Variants of a nanobody against ribosomal protein bL21

The target is bacterial large ribosomal subunit protein bL21: MYAVIETGGKQYKATVGATIDVEKLDAEVGQAIELDRVLMVAEEGRVRVGRPILDNATVSATVVEHGRRRKVIVFKYRAKQRYRRKAGHRQWYTRLRIDAIKG

The starting nanobody, numbered sequentially and not by an antibody scheme: QVQLQESGGGLVQPGGSLRLSCAASGFTLSNGLMYWVRQAPEKGLEWVSTIRLDDGTIYYKESVKGRFTVSRDNAKNTLYLQMNSLKPEDAAQYYCATLLVSSGYDYERYRGQGTQVTVSS

The predicted pose of the binder on its target:
């Protein structure tokens, strides 16, 4: 009993009662949102797959937090012994609690 | 049949207070979510507050924290929004809405007709 949803160009497995960390969404902590890009719904004995989207399926989730991931340290390799630069890159995420799957 | 009826709107001066009510019928305030949203003229719907019915957790939009308070009276099957220190930007049609969860993977959404809040200087 789960769905696969797409948001921010990435796919996530959504199971009722679980949390997932998605690309940042423009919603406030505590807000309930509806994810309407559902690619697949799996329940006991049945799998429904969209082409690419299941039109009648949605996932309801509550925003639990927004956060930033730890810096991704990127080593840029240049001519040895002349330059070594450490660049940090942080991405924002939105943590969602999956409340229900319709469809 | 699930129904939601908002009331308590009206005209108020900046800094004033109103208490909105959302009378629910056709379900009990025991499972799912209820929330307040609002819509100003020529704007989309804006989320205001959520209450989780199972554990009573309440969330508020940041701009209303400390000014708005959600409460409920389960005996009357009614949700309330106490709005204090009202500002012109709070003027809107206020709607009570619910997300009712059946069986853990099916849900229905309902919204009332709304009640108007006007804040005039």
């Amino acid at each position: 009993m789960y769905a696969v949803i797409e948001t921010g160009g990435k796919q996530y497995k959504a199971t009722v009662g679980a949390t997932i960390d998605v690309e940042k969404l423009d919603a406030e902590v505590g807000q309930a949102i509806e994810l309407d890009r559902v690619l697949m719904v799996a329940e006991e004995g049945r799998v429904r797959v969209g082409r690419p989207i299941l039109d009648n399926a949605t996932v309801s989730a509550t925003v639990v937090e927004h956060g930033r991931r730890r810096k991704v340290i990127v080593f840029k390799y240049r001519a040895k012994q002349r330059y070594r630069r450490k660049a940090g890159h942080r991405q924002w995420y939105t943590r969602l609690r999956i409340d229900a799957i319709k469809g | 049949q699930v129904q939601l009826q908002e009331s308590g709107g009206g005209l108020v001066q900046p800094g004033g207070s109103l208490r909105l009510s959302c009378a629910a019928s056709g379900f009990t305030l025991s499972n799912g979510l209820m929330y307040w949203v609002r819509q100003a003229p020529e704007k989309g719907l804006e989320w205001v507050s959520t209450i989780r019915l199972d554990d009573g957790t309440i969330y508020y939009k940041e701009s209303v924290k400390g000014r708005f308070t959600v409460s409920r009276d389960n005996a009357k099957n009614t949700l309330y929004l106490q709005m204090n220190s009202l500002k012109p930007e709070d003027a809107a049609q206020y709607y009570c809405a619910t997300l009712l969860v059946s069986s853990g993977y099916d849900y229905e959404r309902y919204r009332g007709q709304g009640t108007q809040v006007t804040v005039s200087s």

All structures and binding changes here are computed from modelled interfaces, not measured.

Round 1. The binder's Y59, in CDR2, rests against target V29 and G30. Before Y59S goes on the order sheet, tell me: does it hurt binding? Prediction: Yes, binding suffers. The model cannot place the variant reliably, so there are no new contacts to read. Serine is probably too small to cover the surface the ring covers. The starting design remains our baseline, the best so far.

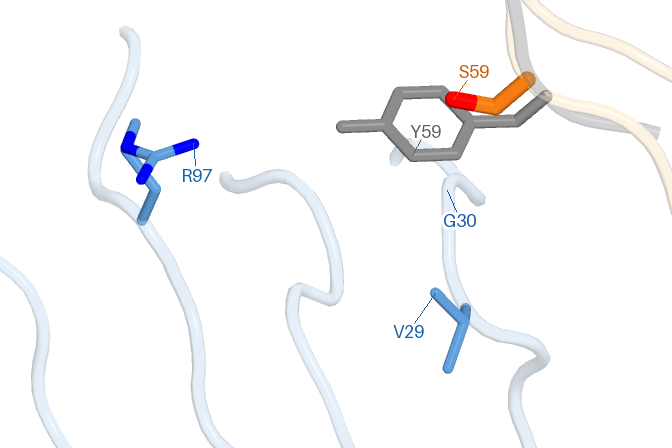
Y59S near target V29, G30 and R97, with the old side chain gray, the new one orange and target residues blue. Dashes in these pictures mark polar contacts in a single prediction; the description keeps to bonds found in a majority of the models.

Round 2. The binder's R52, also in CDR2, forms a salt bridge with target D99 while lying near the like charge of target R97. Which better describes R52Y: a stronger binder than the baseline, or a weaker one? Prediction: A weaker one. No dependable binding geometry emerges. Losing the salt bridge may cost more than easing the repulsion gains.

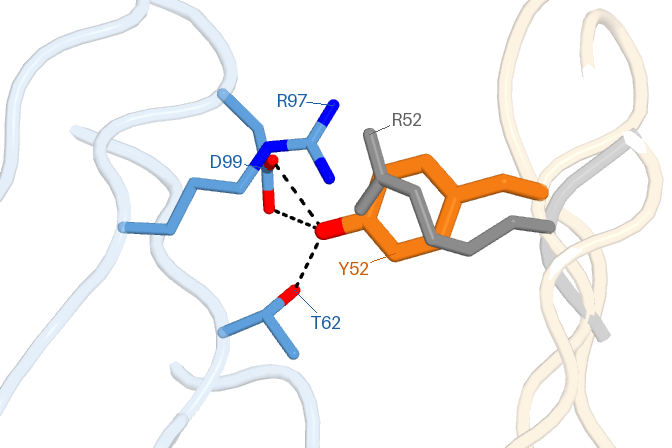
R52Y beside target T62, R97 and D99.

Round 3. G104, in the binder's CDR3, has no lasting contact with the target. Is G104P expected to enhance affinity or reduce it? Prediction: To enhance it greatly. The proline only grazes target M1 and I101, too little to explain the gain. Because proline restricts the backbone where glycine leaves it free, it may hold the loop in a shape suited to binding. G104P joins the baseline.

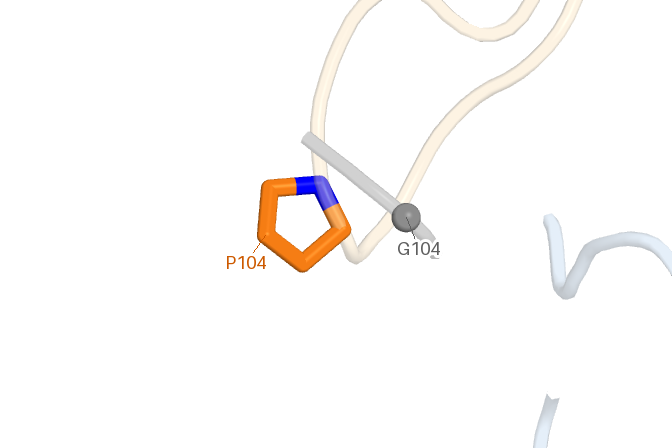
G104P, with no target residue near enough to be drawn.

Round 4. The binder's Y107, in CDR3, hydrogen-bonds to target E34 and T58 and nestles against target S60, A100, I101 and K102. Does Y107Q strengthen the binder's hold? Prediction: No, binding gets much weaker. The model finds no convincing fit. Glutamine can form hydrogen bonds, but it presumably cannot replace the broad, rigid surface of the ring.

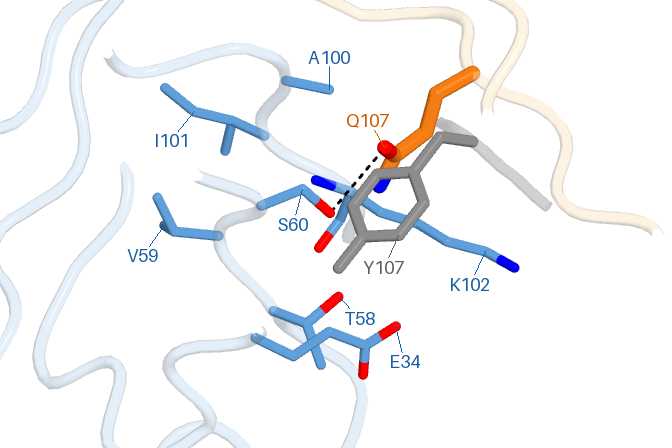
Y107Q among target E34, T58, S60, A100, I101 and K102.

Round 5. T50, in the binder's CDR2, hydrogen-bonds to the backbone of target G30. Before we order T50E, should we expect it to hurt binding? Prediction: Yes, binding suffers badly. The variant's placement is uncertain. Glutamate is longer, carries a charge and lacks threonine's hydroxyl, so it likely fits poorly this close to the target's backbone.

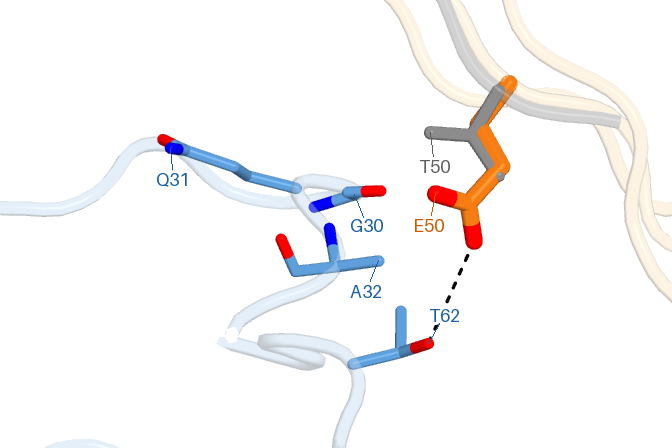
T50E with target G30, Q31, A32 and T62.

Round 6. Return to the binder's Y107, with its hydrogen bonds to target E34 and T58 and its packing around target A100. Is the Y107L variant a stronger binder than the baseline, or a weaker one? Prediction: A far weaker one. It yields no trustworthy complex. Leucine is hydrophobic but has neither a flat ring nor a hydroxyl. Taken with glutamine, it suggests that this site needs more than polarity or greasiness alone.

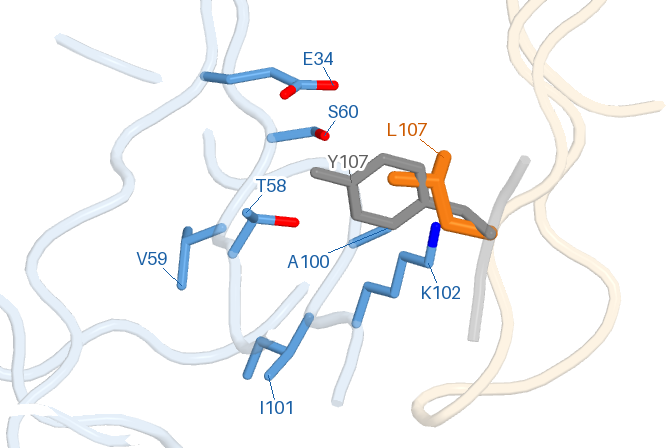
Y107L among target E34, T58, S60, A100, I101 and K102.

Round 7. The binder's D106, in CDR3, shares a backbone-to-backbone hydrogen bond with target I101. Would you expect D106I to raise affinity or lower it? Prediction: To lower it sharply. The model settles on no clear arrangement. The old contact does not explain this, since isoleucine has the same backbone groups. Perhaps aspartate helps the loop adopt the shape that the bond requires.

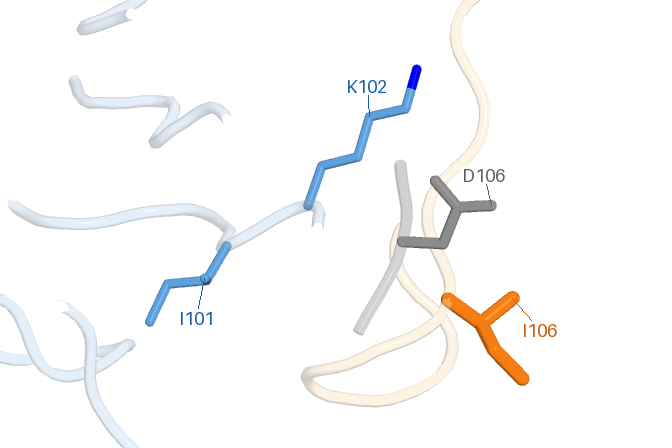
D106I next to target I101 and K102.

Round 8. Next door, the binder's Y105 lies against target M1 and E43, and its backbone hydrogen-bonds to that of target G103. Does Y105I tighten the grip on the target? Prediction: Yes, it strengthens binding a great deal. Isoleucine keeps all those contacts, and the binder's L33 now meets target D99. The compact, branched side chain may steady the extended backbone and let the whole nanobody seat better. Y105I is carried forward with G104P.

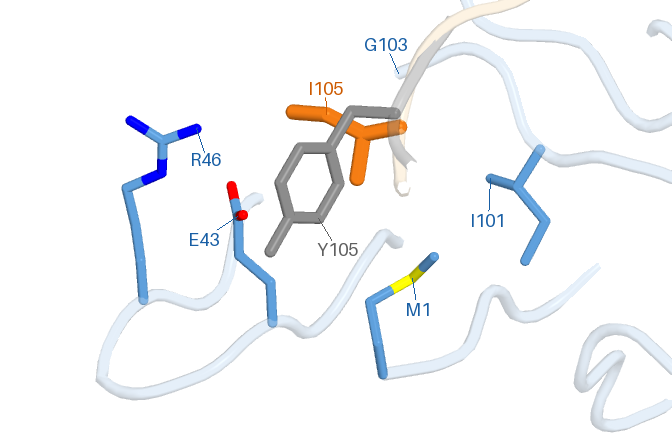
Y105I with target M1, E43, R46, I101 and G103.

Round 9. In this baseline, the binder's D106 still pairs its backbone with target I101. If I order D106Y, am I giving up binding? Prediction: Yes, a great deal of it. There is no reliable structure to inspect. An aromatic residue fares as poorly as an aliphatic one, which hints that aspartate's small size or charge matters in a way its contact does not reveal.

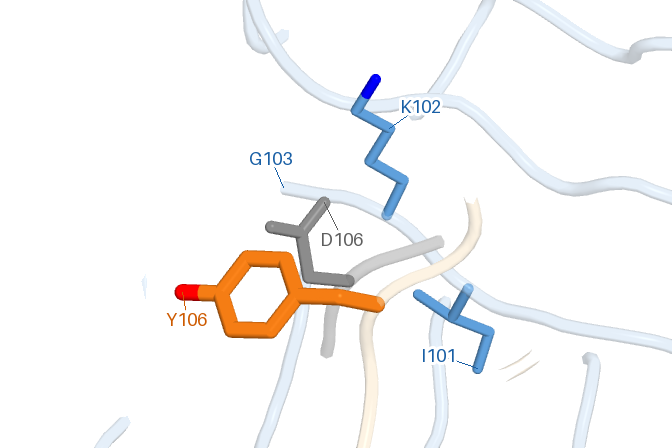
D106Y alongside target I101, K102 and G103.

Round 10. The binder's Y59 covers target V29 and G30, while its I105 touches target M1 and E43 and bonds to the backbone of target G103. Which better describes Y59T+I105E: stronger than the baseline, or weaker? Prediction: Much weaker. How this variant would sit is unresolved. Threonine gives up the ring, and glutamate may be repelled by target E43, but we cannot divide the blame between the swaps.

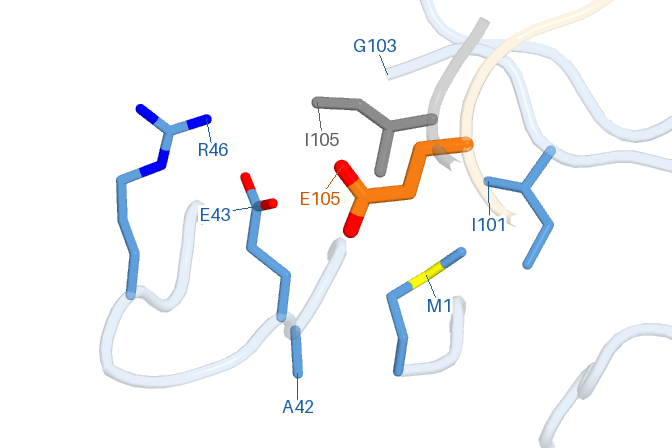
I105E, with the variant laid onto the earlier design's pose, near target M1, E43, R46 and G103.

Round 11. The binder's D55, in CDR2, just brushes target R97, and its I105 contacts target M1, E43 and G103. Is D55W+I105Y expected to enhance affinity or reduce it? Prediction: To reduce it steeply. Tryptophan leans on target R97, and tyrosine keeps isoleucine's partners. The binder's R52 loses its packing against target R97, while its R109 gains packing against target E34. Undoing round 8 could account for the drop, so the effect of D55W itself stays unknown.

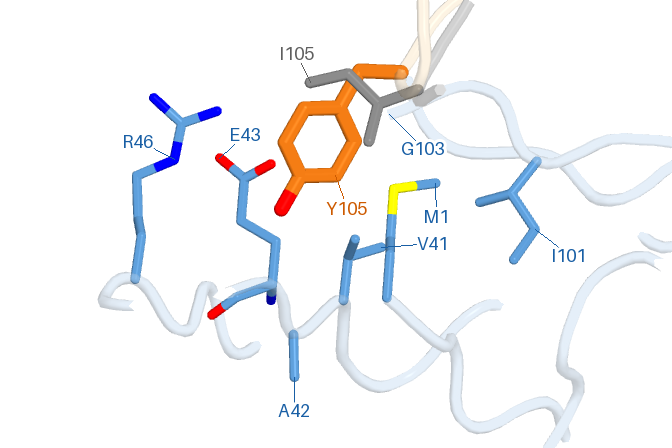
I105Y near target M1, V41, E43, I101 and G103.

Round 12. L33, in the binder's CDR1, sits against target D99. Does L33Y make the binder hold on more firmly? Prediction: No, binding stays roughly where it was. Tyrosine keeps the packing and adds hydrogen bonds to target R97 and D99, but the binder's R52 loses its salt bridge to that same aspartate. Gain and loss seem to cancel, and the baseline keeps leucine.

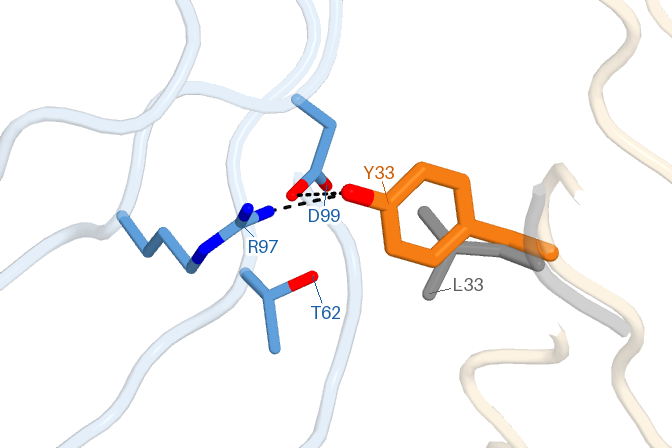
L33Y facing target T62, R97 and D99.

Round 13. The binder's N31, in CDR1, makes no persistent contact, and its D55 only skims target R97. Before N31T+D55E goes on order, tell me: does it hurt binding? Prediction: No, it actually helps. T31 likewise finds no steady partner, while E55 forms a salt bridge with target R97. Glutamate's extra carbon plausibly brings the charge within reach, although neither swap is tested alone. Both enter the baseline.

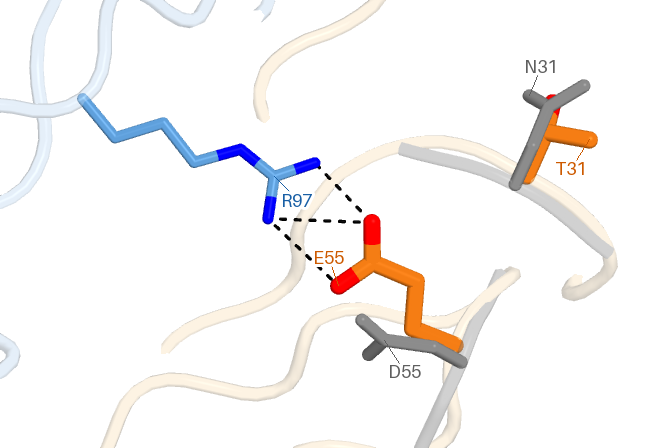
N31T+D55E, shown with target R97.

Round 14. Consider again the binder's Y59, lying across target V29 and G30. Does Y59L give a stronger binder than the baseline, or a weaker one? Prediction: A weaker one. Leucine still touches target G30 but loses V29. A hydrophobic side chain apparently does only part of the job without the reach of the ring.

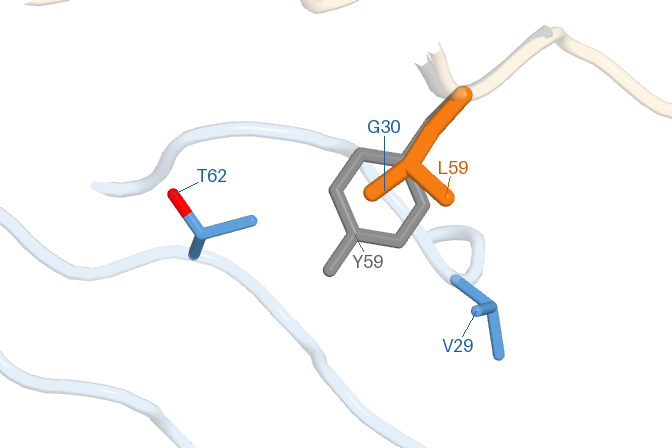
Y59L beside target V29, G30 and T62.

Round 15. E108, in the binder's CDR3, forms a salt bridge with target K102. Should E108R be affinity-enhancing or affinity-reducing? Prediction: Strongly reducing. Arginine makes no stable contact, and the binder's Y107 loses its packing against target T58. Reversing the charge removes an attraction and probably adds repulsion from the lysine, which may unsettle the neighboring tyrosine.

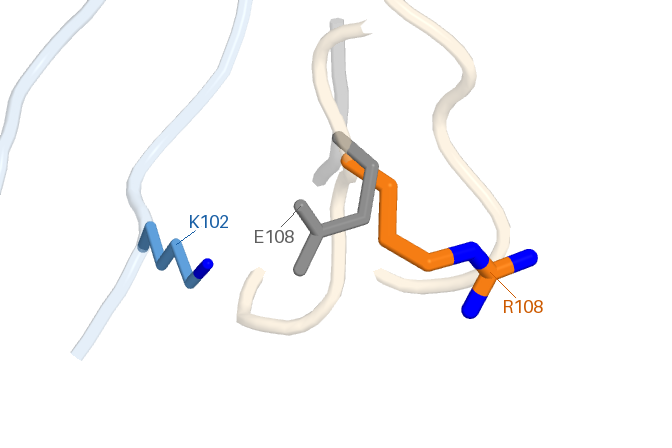
E108R opposite target K102.

Round 16. By now the binder's R52 hydrogen-bonds to target T62, lies against target R97 despite their like charges, and pairs with target D99. Does R52S strengthen the hold? Prediction: No, binding gets weaker. Serine keeps none of these contacts. The salt bridge to target R97 passes from the binder's E55 to its D54, and the binder's Y35 comes away from target A32. As in round 2, arginine's contacts appear to outweigh the nearby positive charge.

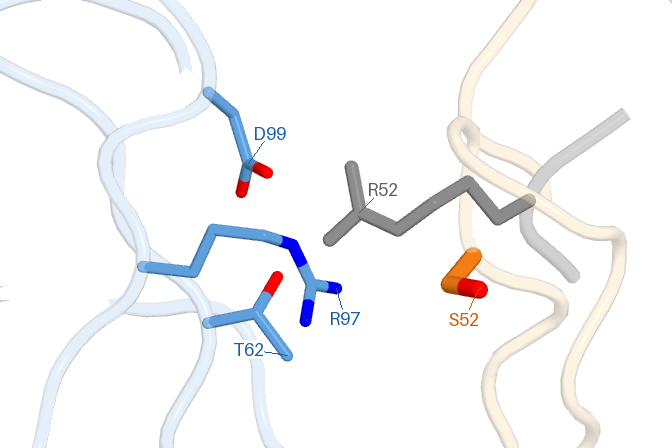
R52S with target T62, R97 and D99.

Round 17. The binder's Y107 retains its earlier contacts, and now also presses on target T58 and has a backbone hydrogen bond to target K102. Before I order Y107D, will it cost us binding? Prediction: Yes, binding suffers severely. Aspartate touches only target A100 and K102. The binder's I105 and D106 lose their backbone bonds, and its E108 loses its salt bridge. The tyrosine seems to anchor this whole stretch, and a negative charge near target E34 may add to the damage.

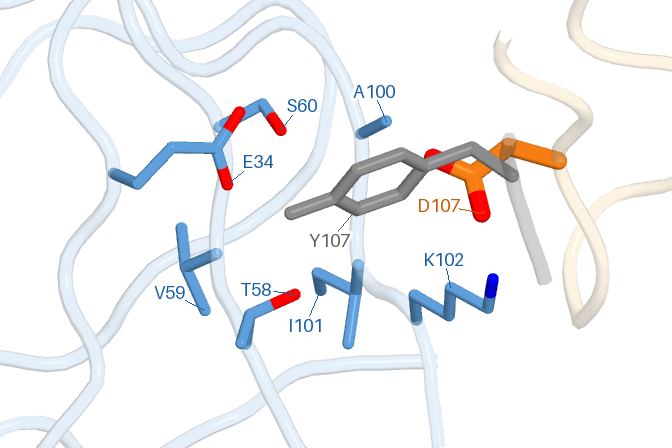
Y107D among target E34, T58, S60, A100, I101 and K102.

Round 18. The binder's Y59 still spans target V29 and G30. Which better describes the Y59V variant: stronger than the baseline, or weaker? Prediction: Far weaker. The model cannot position it with any assurance. Valine, like serine and leucine, lacks the broad flat face that likely suits this target loop, though the contacts do not explain why its penalty is larger. The baseline stands.

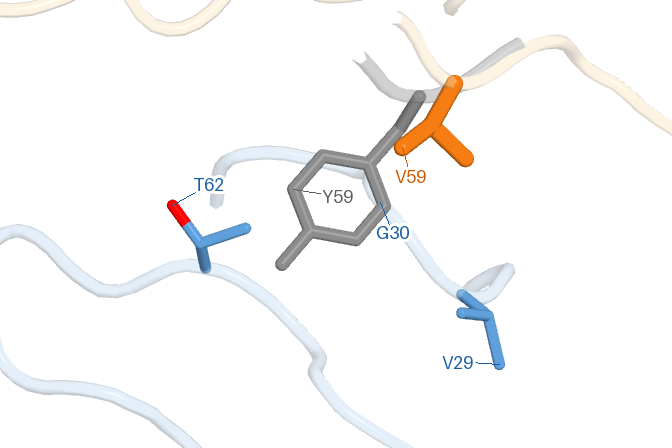
Y59V near target V29, G30 and T62.

The best design overall is the baseline from round 13, N31T+D55E+G104P+Y105I, which is predicted to bind far better than the start and has a confidently modelled interface.

Its sequence is: QVQLQESGGGLVQPGGSLRLSCAASGFTLSTGLMYWVRQAPEKGLEWVSTIRLDEGTIYYKESVKGRFTVSRDNAKNTLYLQMNSLKPEDAAQYYCATLLVSSPIDYERYRGQGTQVTVSS

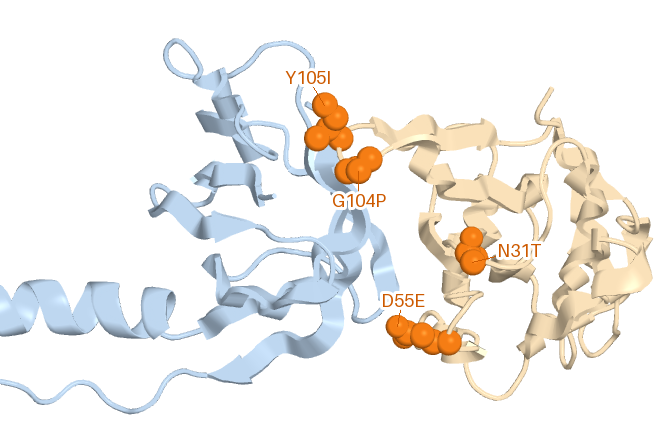
The whole final complex, with the target pale blue, the binder pale orange and the side chains that differ from the start as orange spheres.

So what does this target want from a binder? In CDR3, the predictions favor proline at 104 and isoleucine at 105, each a large gain on its own, with the backbones of 105 and 106 bonded to target G103 and I101. They favor aspartate at 106, tyrosine at 107 for both packing and hydrogen bonds, and an acidic side chain at 108 facing target K102.

In CDR2, they favor threonine at 50 and tyrosine at 59 around target G30, and arginine at 52 opposite target D99. Glutamate at 55 reaches target R97, though its benefit is seen only together with N31T. In CDR1, position 33 accepts leucine or tyrosine about equally. The binder's W47, K61 and E62 contact target E28, its Y35 meets target A32, and its R109 pairs with target E34, but no round varies them.

The predictions argue against replacing the tyrosine at 59 or 107 with a smaller side chain, giving up arginine at 52, putting glutamate at 50, placing a bulky hydrophobic residue at 106, or reversing the charge at 108.